The target is a bacterial tetratricopeptide repeat protein, and the chain used here may be just one domain of it.

Target: MKEYMNTQELAEYLGIDDKTVAGFFPPPPSFKLGEFEKYKKSDVDRWVDELNIEQAELKMISALDDLENAKLKLRDKEYEEATKLIKKSILYYAKDPNSHFVYGYILARLEKWTDSETELRKALKLNPKADWRDEAAYQITLCQKALGTFHAKNE

Starting binder: DFIIVFAILLLFKLKRMVEKMVENGASKEEIEELLKLYIRRVERALKRYKGSDPEYKKLKKVLKKLEELLKAVENGKDIDFDEAFKEILKELR

Predicted complex (target, then binder):
Amino acid sequence: MKEYMNTQELAEYLGIDDKTVAGFFPPPPSFKLGEFEKYKKSDVDRWVDELNIEQAELKMISALDDLENAKLKLRDKEYEEATKLIKKSILYYAKDPNSHFVYGYILARLEKWTDSETELRKALKLNPKADWRDEAAYQITLCQKALGTFHAKNE
Amino acid sequence: DFIIVFAILLLFKLKRMVEKMVENGASKEEIEELLKLYIRRVERALKRYKGSDPEYKKLKKVLKKLEELLKAVENGKDIDFDEAFKEILKELR
Repeated sequence: MKEYMNTQELAEYLGIDDKTVAGFFPPPPSFKLGEFEKYKKSDVDRWVDELNIEQAELKMISALDDLENAKLKLRDKEYEEATKLIKKSILYYAKDPNSHFVYGYILARLEKWTDSETELRKALKLNPKADWRDEAAYQITLCQKALGTFHAKNE
Repeated sequence: DFIIVFAILLLFKLKRMVEKMVENGASKEEIEELLKLYIRRVERALKRYKGSDPEYKKLKKVLKKLEELLKAVENGKDIDFDEAFKEILKELR
């Protein structure tokens, strides 16, 4: 195995795709060589060795609870509290499609149309086959109509 | 997905710990106890999913392979842990 790796090589070393590398929190240590982001194998190994798996598990559980509680606050139309909770969940796992859908949905209720469309599109990119995919697409349409950017396709 | 990302970190951490234990001459009983601890962690993660979820099916396969690895260690088999963990991590792709 190479001592110095790019992101794709690191993903291969970890047995994952390279988009998952970006989702780790804390992220693996990196450095720049010119314009290229690189990872030193010994630094990554040390990062894993220093990882407290019990603490990571507690943080994951907390992030899942924040997501579920955000949904409850959203159901009860407590949009400010729902926003606080969903942002905390995204801090722990930035690539969770469910969290981005919930956040986008909240933002639409707050009439923050540009931010809502951004989050909803991110959610669909992260999981195009999600159960909420049609609802996300509908909410994007609402955002576009509110922004004056909606272009109905001739179907 | 939170749980899949955690499972990957958990497996890579476990792999690293087993590698160090083997390098340091750890007993099979020490490796068994570590594997049992991590099996319980995967079991807790599974409880967050419905049985129909694709992620549940992936984690169930991971759990099965970890249990098979534990039995191989208990039976005193000579194990290539690097290859064993590569096979387990494939289930989360």

Nothing here is measured in a lab: the structures are computed, and each effect is called from a structure prediction model's own score for the interface.

What p.Leu89Ser produces, where the target is concerned, is predicted to be essentially unaltered binding. Residue 89 sits in the binder's helix 4, close to the C-terminal end of the chain. In the parent, here the starting binder, Leu89 only grazes Leu14 and Gly15 of the target. Ser89 keeps a slight touch on target Gly15 and loses the one on Leu14. A small polar side chain replaces a larger greasy one at little cost, probably because the leucine has so little contact to lose. The starting binder stays the parent.

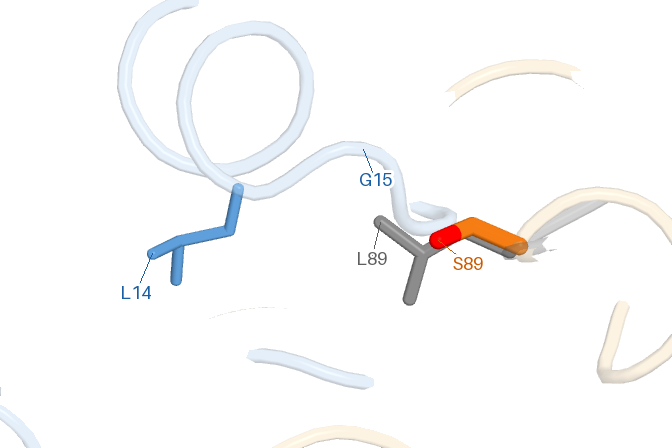
Close-up of p.Leu89Ser, with the old side chain in gray, the new one in orange, and target residues Leu14 and Gly15 in blue. Throughout, dashed lines are the polar contacts of just the one model drawn; the text counts only contacts that most of the models share.

The binder with p.Phe2Met is predicted to outbind the parent. Residue 2 lies at the start of the binder's helix 1, where Phe2 rests against Ala63, Leu64, Tyr93 and Asp96 of the target. Met2 covers the same four residues, while the neighboring binder residue Val5 gives up its contact with target Tyr93. The contact list therefore doesn't explain the gain. It does show that this mostly greasy patch accepts a flexible, unbranched side chain as well as an aromatic ring. The Met2 binder becomes the parent.

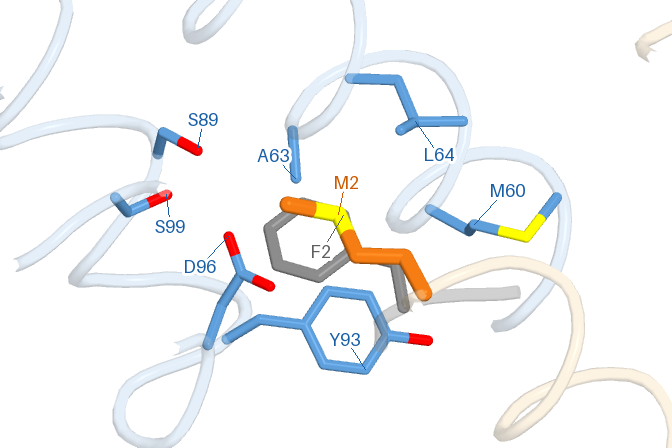
Close-up of p.Phe2Met, with target residues Met60, Ala63, Leu64, Ser89, Tyr93, Asp96 and Ser99.

Binding-wise, the p.Ile3Phe + p.Phe6Trp variant is predicted to be impaired. Both positions are in helix 1 of the binder and face the same stretch of the target. Ile3 touches target Met60 and Leu64, and Phe3 keeps only Met60. Phe6 sits among target Ile53, Ala56, Glu57 and Met60, and Trp6 keeps all of these but Ile53. Each replacement adds bulk and each loses a greasy neighbor, so the likely reading is that the larger rings fit this surface less well. The two changes come together, so the loss can't be assigned to either one. The parent is still the Met2 binder.

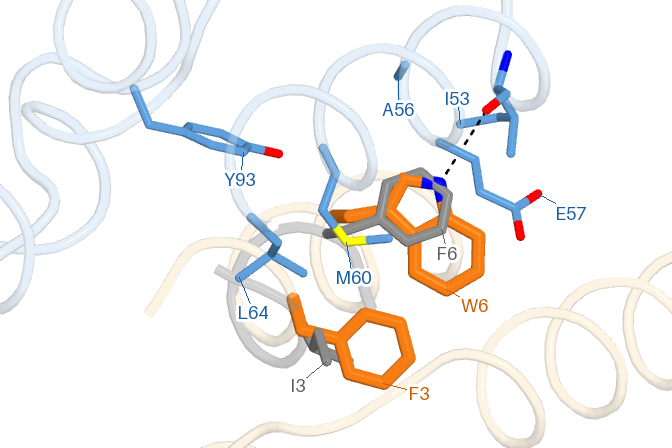
Close-up of p.Ile3Phe + p.Phe6Trp, with target residues Ile53, Ala56, Glu57, Met60, Leu64 and Tyr93.

p.Ile8Val + p.Arg93Phe likely leaves complex formation about where it was, by the model's estimate. Residue 8 is in helix 1, and residue 93 is the binder's final residue, in a loop. Ile8 contacts Ile16 and Phe24 of the target; the shorter Val8 contacts Thr20 and Phe24. Arg93 lightly touches target Gly15, Ile16 and Asp17, whereas Phe93 lies firmly against Ile16, Asp17 and Thr20. Binder residues Phe12 and Lys13 pick up contacts as well. These extra contacts bring no predicted gain, and the contacts don't say why. The parent doesn't change.

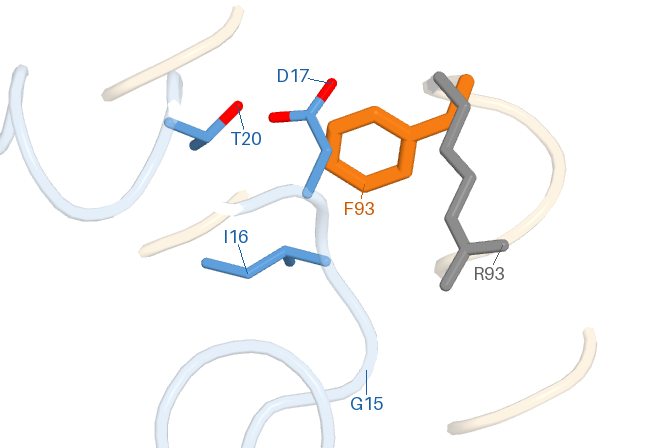
Close-up of p.Arg93Phe from the double mutant, with target residues Gly15, Ile16, Asp17 and Thr20.

Here is the call for p.Lys13Tyr: predicted binding is sharply down. In the parent, Lys13 of helix 1 reaches the edge of a target helix and the loop after it. Its side chain hydrogen-bonds to the backbone of target Val48, Asp49 and Leu51, and it also lies against Val48. With Tyr13 the model no longer places the interface confidently, so there are no new contacts to compare. Tyrosine has no positive charge, and losing that charge beside the acidic Asp49 is a plausible cause. The mutant is dropped.

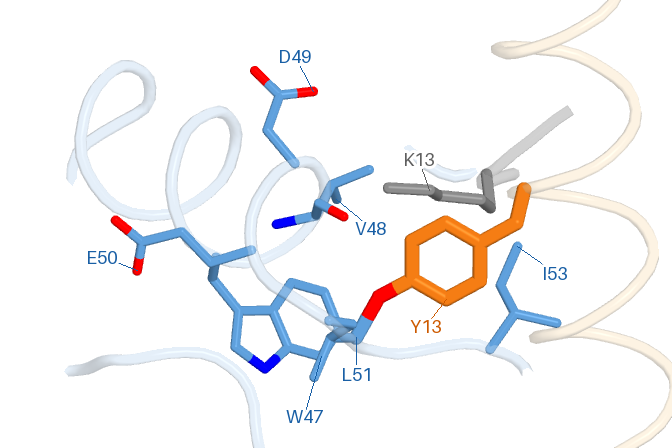
Close-up of p.Lys13Tyr, with target residues Trp47, Val48, Asp49, Glu50, Leu51 and Ile53.

Assessed p.Lys13Tyr + p.Leu89Tyr; the binder is predicted to underperform the parent by a wide margin. Lys13 again gives up its hydrogen bonds to the backbone of target Val48, Asp49 and Leu51. Leu89, near the far end of the binder, has only its faint touch on target Leu14 and Gly15 to lose. Neither tyrosine is placed reliably. Since p.Lys13Tyr alone already gives a large predicted loss, that replacement is probably enough to account for this one, and the effect of Tyr89 can't be read. The Met2 binder remains the parent.

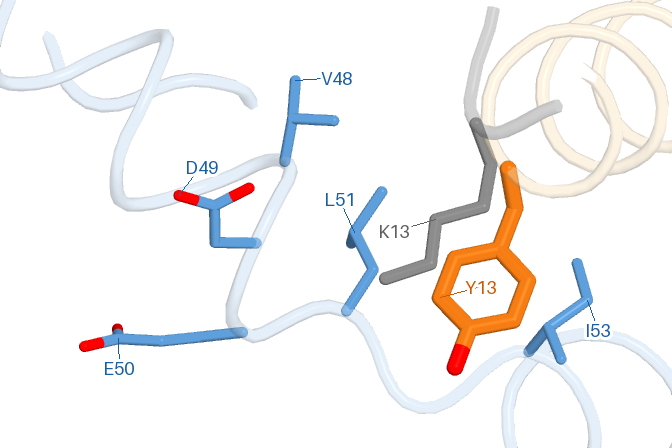
Close-up of p.Lys13Tyr from the double mutant, with target residues Val48, Asp49, Glu50, Leu51 and Ile53.

What p.Phe6Val produces, where the target is concerned, is much weaker predicted binding. Phe6 is in the middle of the helix 1 contact surface, against Ile53, Ala56, Glu57 and Met60 of the target. Valine is still greasy but far smaller, and the model finds no arrangement for it that it trusts. The likely reason is size: Val6 can't fill the space that the phenylalanine ring occupies. The parent keeps Phe6.

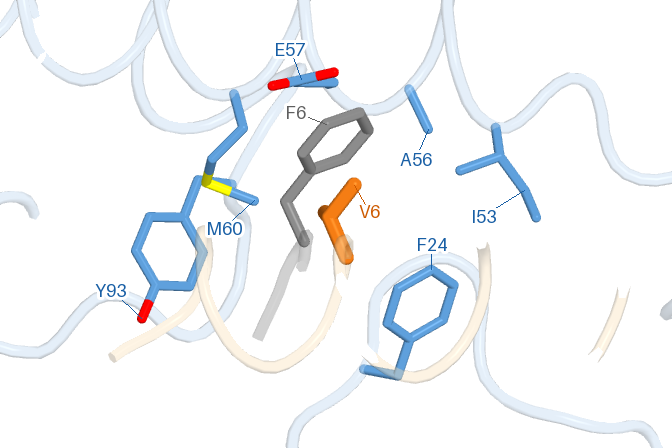
Close-up of p.Phe6Val, with target residues Phe24, Ile53, Ala56, Glu57, Met60 and Tyr93.

The binder with p.Arg41Gln is predicted to fall far below the parent. Residue 41 is in the binder's helix 2, which brings a row of arginines up to an acidic stretch of the target. Arg41 lies against target Ile53 and forms a salt bridge with Glu54. Glutamine is polar but uncharged, so it can't form that salt bridge, and the modelled interface is no longer dependable. Loss of the positive charge is the simplest inference. The replacement isn't kept.

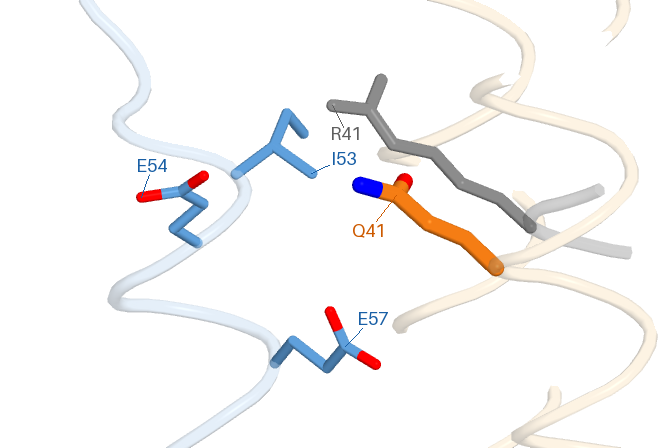
Close-up of p.Arg41Gln, with target residues Ile53, Glu54 and Glu57.

Binding-wise, the p.Met2Ile + p.Ile3His variant is predicted to be impaired. Met2 covers target Ala63, Leu64, Tyr93 and Asp96; Ile2 has none of these and contacts Met60 instead. Ile3 rests on target Met60 and Leu64, while His3 finds no lasting partner. Farther along the binder, Arg44 exchanges its salt bridge with target Glu57 for one with Glu54, and Arg48 gains one with Glu57. These charged contacts don't make up for the rest. A polar histidine probably suits the greasy surface near position 3 poorly, though the paired change leaves each share of the loss unknown. Met2 and Ile3 stay.

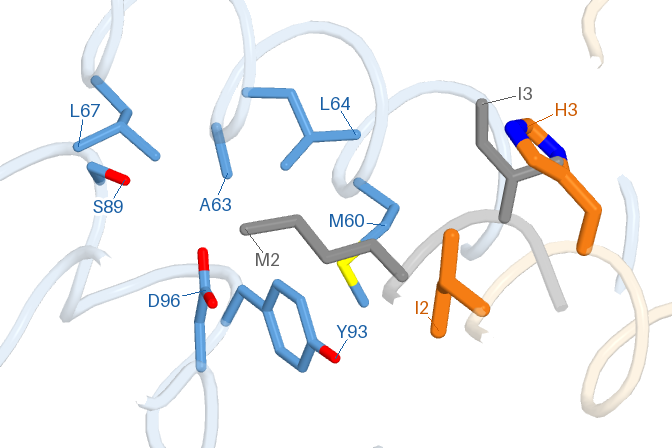
Close-up of p.Met2Ile + p.Ile3His, with target residues Met60, Ala63, Leu64, Leu67, Ser89, Tyr93 and Asp96.

p.Val5Asn likely favors complex formation, according to the prediction. Val5, in helix 1, has a single contact in the parent, with the ring of target Phe24. Asn5 gives that up, and its side chain hydrogen-bonds to the backbone of target Gly23. The likely advantage is polarity: asparagine can use a backbone group that valine can't. The binder with Met2 and Asn5 becomes the parent.

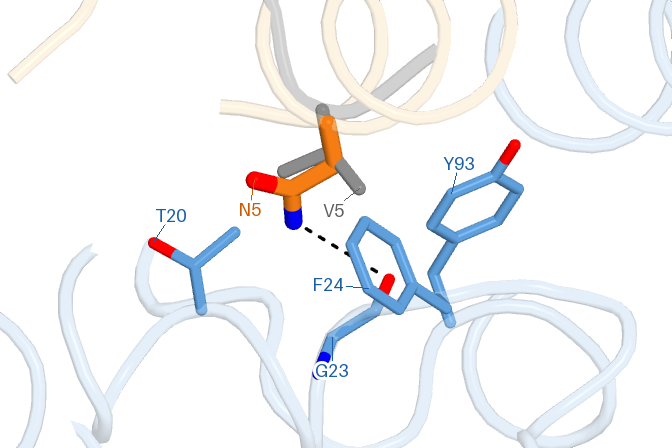
Close-up of p.Val5Asn, with target residues Thr20, Gly23, Phe24 and Tyr93.

Here is the call for p.Asn5Gln + p.Phe12Ile: predicted binding is up. Gln5 replaces the hydrogen bond to target Gly23 with contact against target Tyr93. One helical stretch further on, Phe12 touches Leu14 and Val48 of the target, and Ile12 touches both of those plus Ile16 and Phe24. The smaller, branched side chain seems to fit better among these greasy residues. Even so, no variant separates the two replacements, so the gain belongs to the pair. Both are carried forward into the new parent.

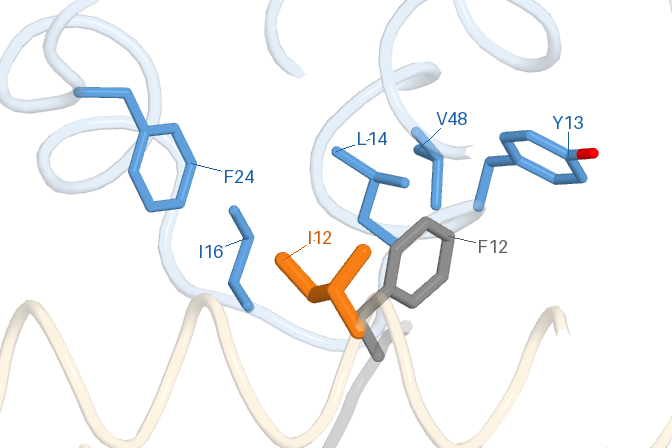
Close-up of p.Phe12Ile from the double mutant, with target residues Tyr13, Leu14, Ile16, Phe24 and Val48.

Assessed p.Arg93Ile; the binder is predicted to perform much like the parent. In this parent, the side chain of Arg93 hydrogen-bonds to the backbone of target Gly15. Ile93 loses that bond and lies against target Ile16, while binder Ile3 drops its contact with Met60. One polar contact is traded for one greasy contact, which may be why the result is level. Arg93 stays for now.

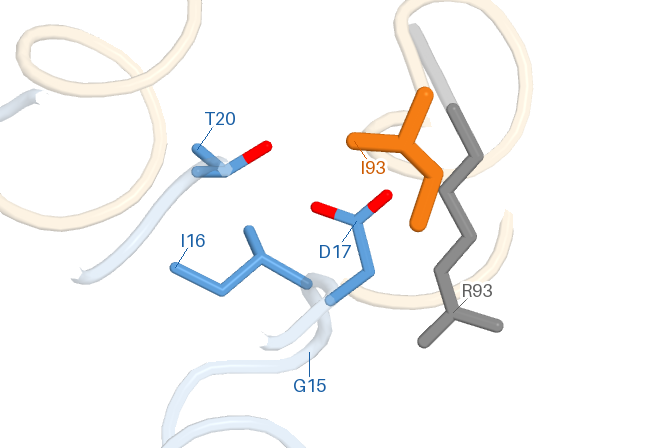
Close-up of p.Arg93Ile, with target residues Gly15, Ile16, Asp17 and Thr20.

What p.Leu89Ala produces, where the target is concerned, is predicted to be nearly unaltered binding. Leu89 now lies against target Gly15, and Ala89 only brushes it. Binder Arg41 gains a salt bridge with target Glu57, while Lys13 loses contact with Ile53 and Lys86 loses contact with Gly15. As with Ser89, trimming this side chain costs little, presumably because it contributes little. The parent is unchanged.

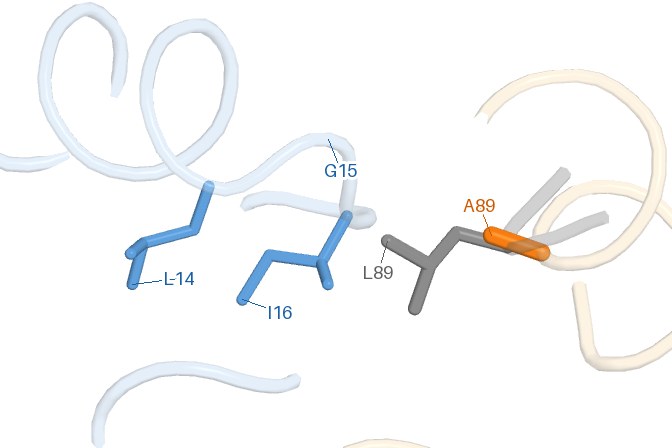
Close-up of p.Leu89Ala, with target residues Leu14, Gly15 and Ile16.

The binder with p.Leu89Ile + p.Arg93Gln is predicted to outbind the parent. Ile89 has only light contact with target Gly15 and Ile16. Gln93 does more: it rests on Ile16 and Asp17, and its side chain hydrogen-bonds to Thr20 and to the backbone of Asp17. Glutamine's uncharged polar group probably suits this mixed surface, but the two replacements are never tested apart. Both are kept, and this binder becomes the parent.

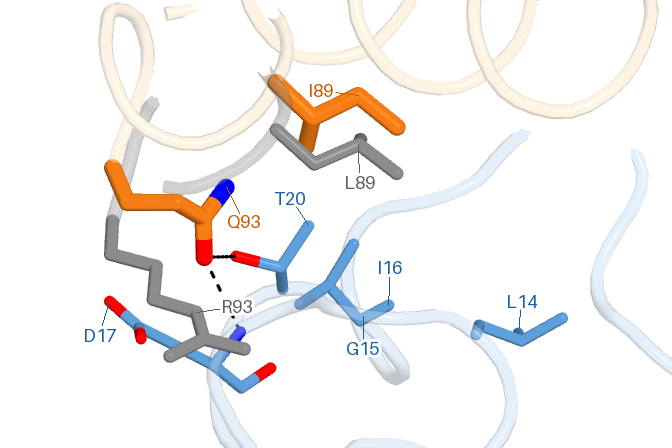
Close-up of p.Leu89Ile + p.Arg93Gln, with target residues Leu14, Gly15, Ile16, Asp17 and Thr20.

Binding-wise, the p.Gln5Val + p.Phe6Arg variant is predicted to be severely impaired. Gln5 lies on target Gly23 and its side chain hydrogen-bonds to the backbone of Phe24; Val5 only rests on Phe24. Phe6 loses Ala56 and Met60, and Arg6 keeps Ile53 and adds a salt bridge with target Glu57. Met2 also lets go of Ala63, Leu64 and Leu67. The new salt bridge evidently doesn't compensate, perhaps because a charged side chain sits poorly where an aromatic ring was buried among greasy neighbors. The shares of the two changes stay unresolved. The parent keeps Gln5 and Phe6.

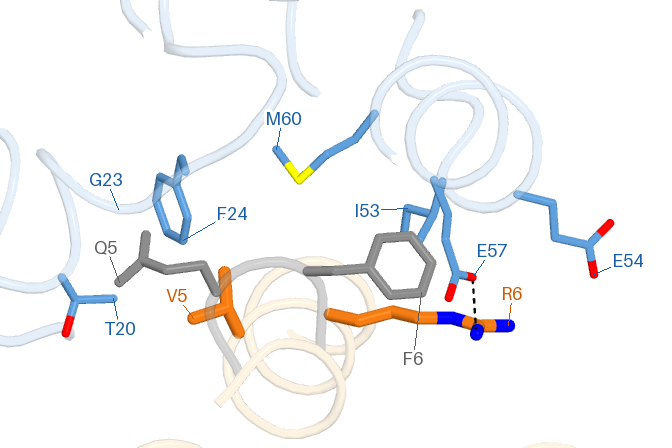
Close-up of p.Gln5Val + p.Phe6Arg, with target residues Thr20, Gly23, Phe24, Ile53, Glu54, Glu57 and Met60.

p.Leu10Met likely leaves complex formation almost unaffected, again as a prediction. Leu10, in helix 1, touches only Ile53 of the target, and Met10 touches the same residue. The two side chains are similar in size and equally greasy, which fits the level result. Leu10 stays.

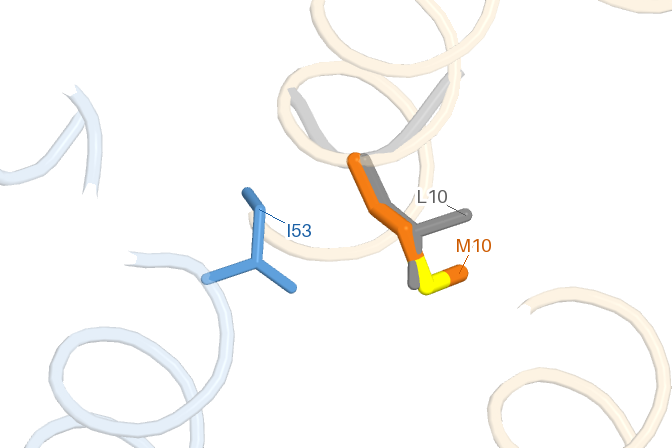
Close-up of p.Leu10Met, with target residue Ile53.

The best binder overall is therefore the one carrying Met2, Gln5, Ile12, Ile89 and Gln93, and its predicted binding is far better than that of the starting binder.

Final binder: DMIIQFAILLLIKLKRMVEKMVENGASKEEIEELLKLYIRRVERALKRYKGSDPEYKKLKKVLKKLEELLKAVENGKDIDFDEAFKEIIKELQ

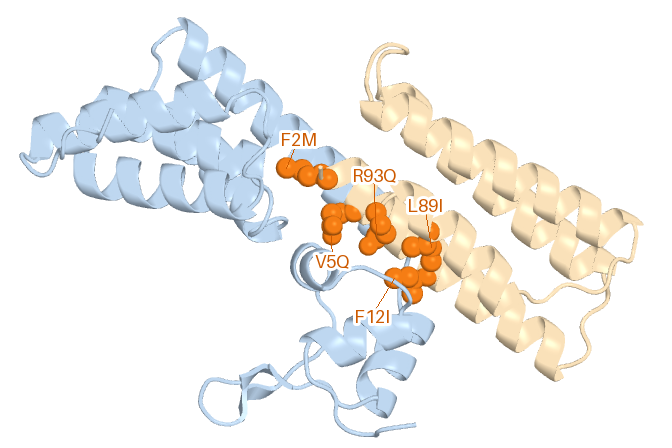
The whole final complex, with the target in pale blue, the binder in pale orange, and the side chains that differ from the starting binder as orange spheres.

The predictions favor a binder that lays one largely greasy helix on this target and borders it with positive charge. Phe6 looks central. It sits among target Ile53, Ala56, Glu57 and Met60, and valine there is predicted to be far worse; tryptophan and arginine also appear in losing variants, though each alongside a second change. Position 2 favors methionine over phenylalanine, and position 3 is best left as isoleucine, since both variants that alter it lose ground in company with another replacement. Position 12 accepts isoleucine among target Leu14, Ile16, Phe24 and Val48, in a pair that gains.

Position 5 favors a polar side chain near target Gly23 and Phe24. Asparagine improves on valine by itself, glutamine does well as part of a pair, and the return to valine occurs in a losing pair. Lys13 should keep its hold on the backbone of target Val48, Asp49 and Leu51, and Arg41 its salt bridge with Glu54, because replacing either with an uncharged residue is predicted to be very costly. Arg16, Lys20, Arg44 and Arg48 also face acidic target residues. They are never varied, so keeping them is a sensible default, not a tested rule.

The C-terminal end is more forgiving. Position 89 tolerates serine or alanine, and position 93 tolerates isoleucine; glutamine at 93 gains only together with isoleucine at 89. What to avoid is a small or charged side chain in place of Phe6, and the loss of positive charge at positions 13 and 41.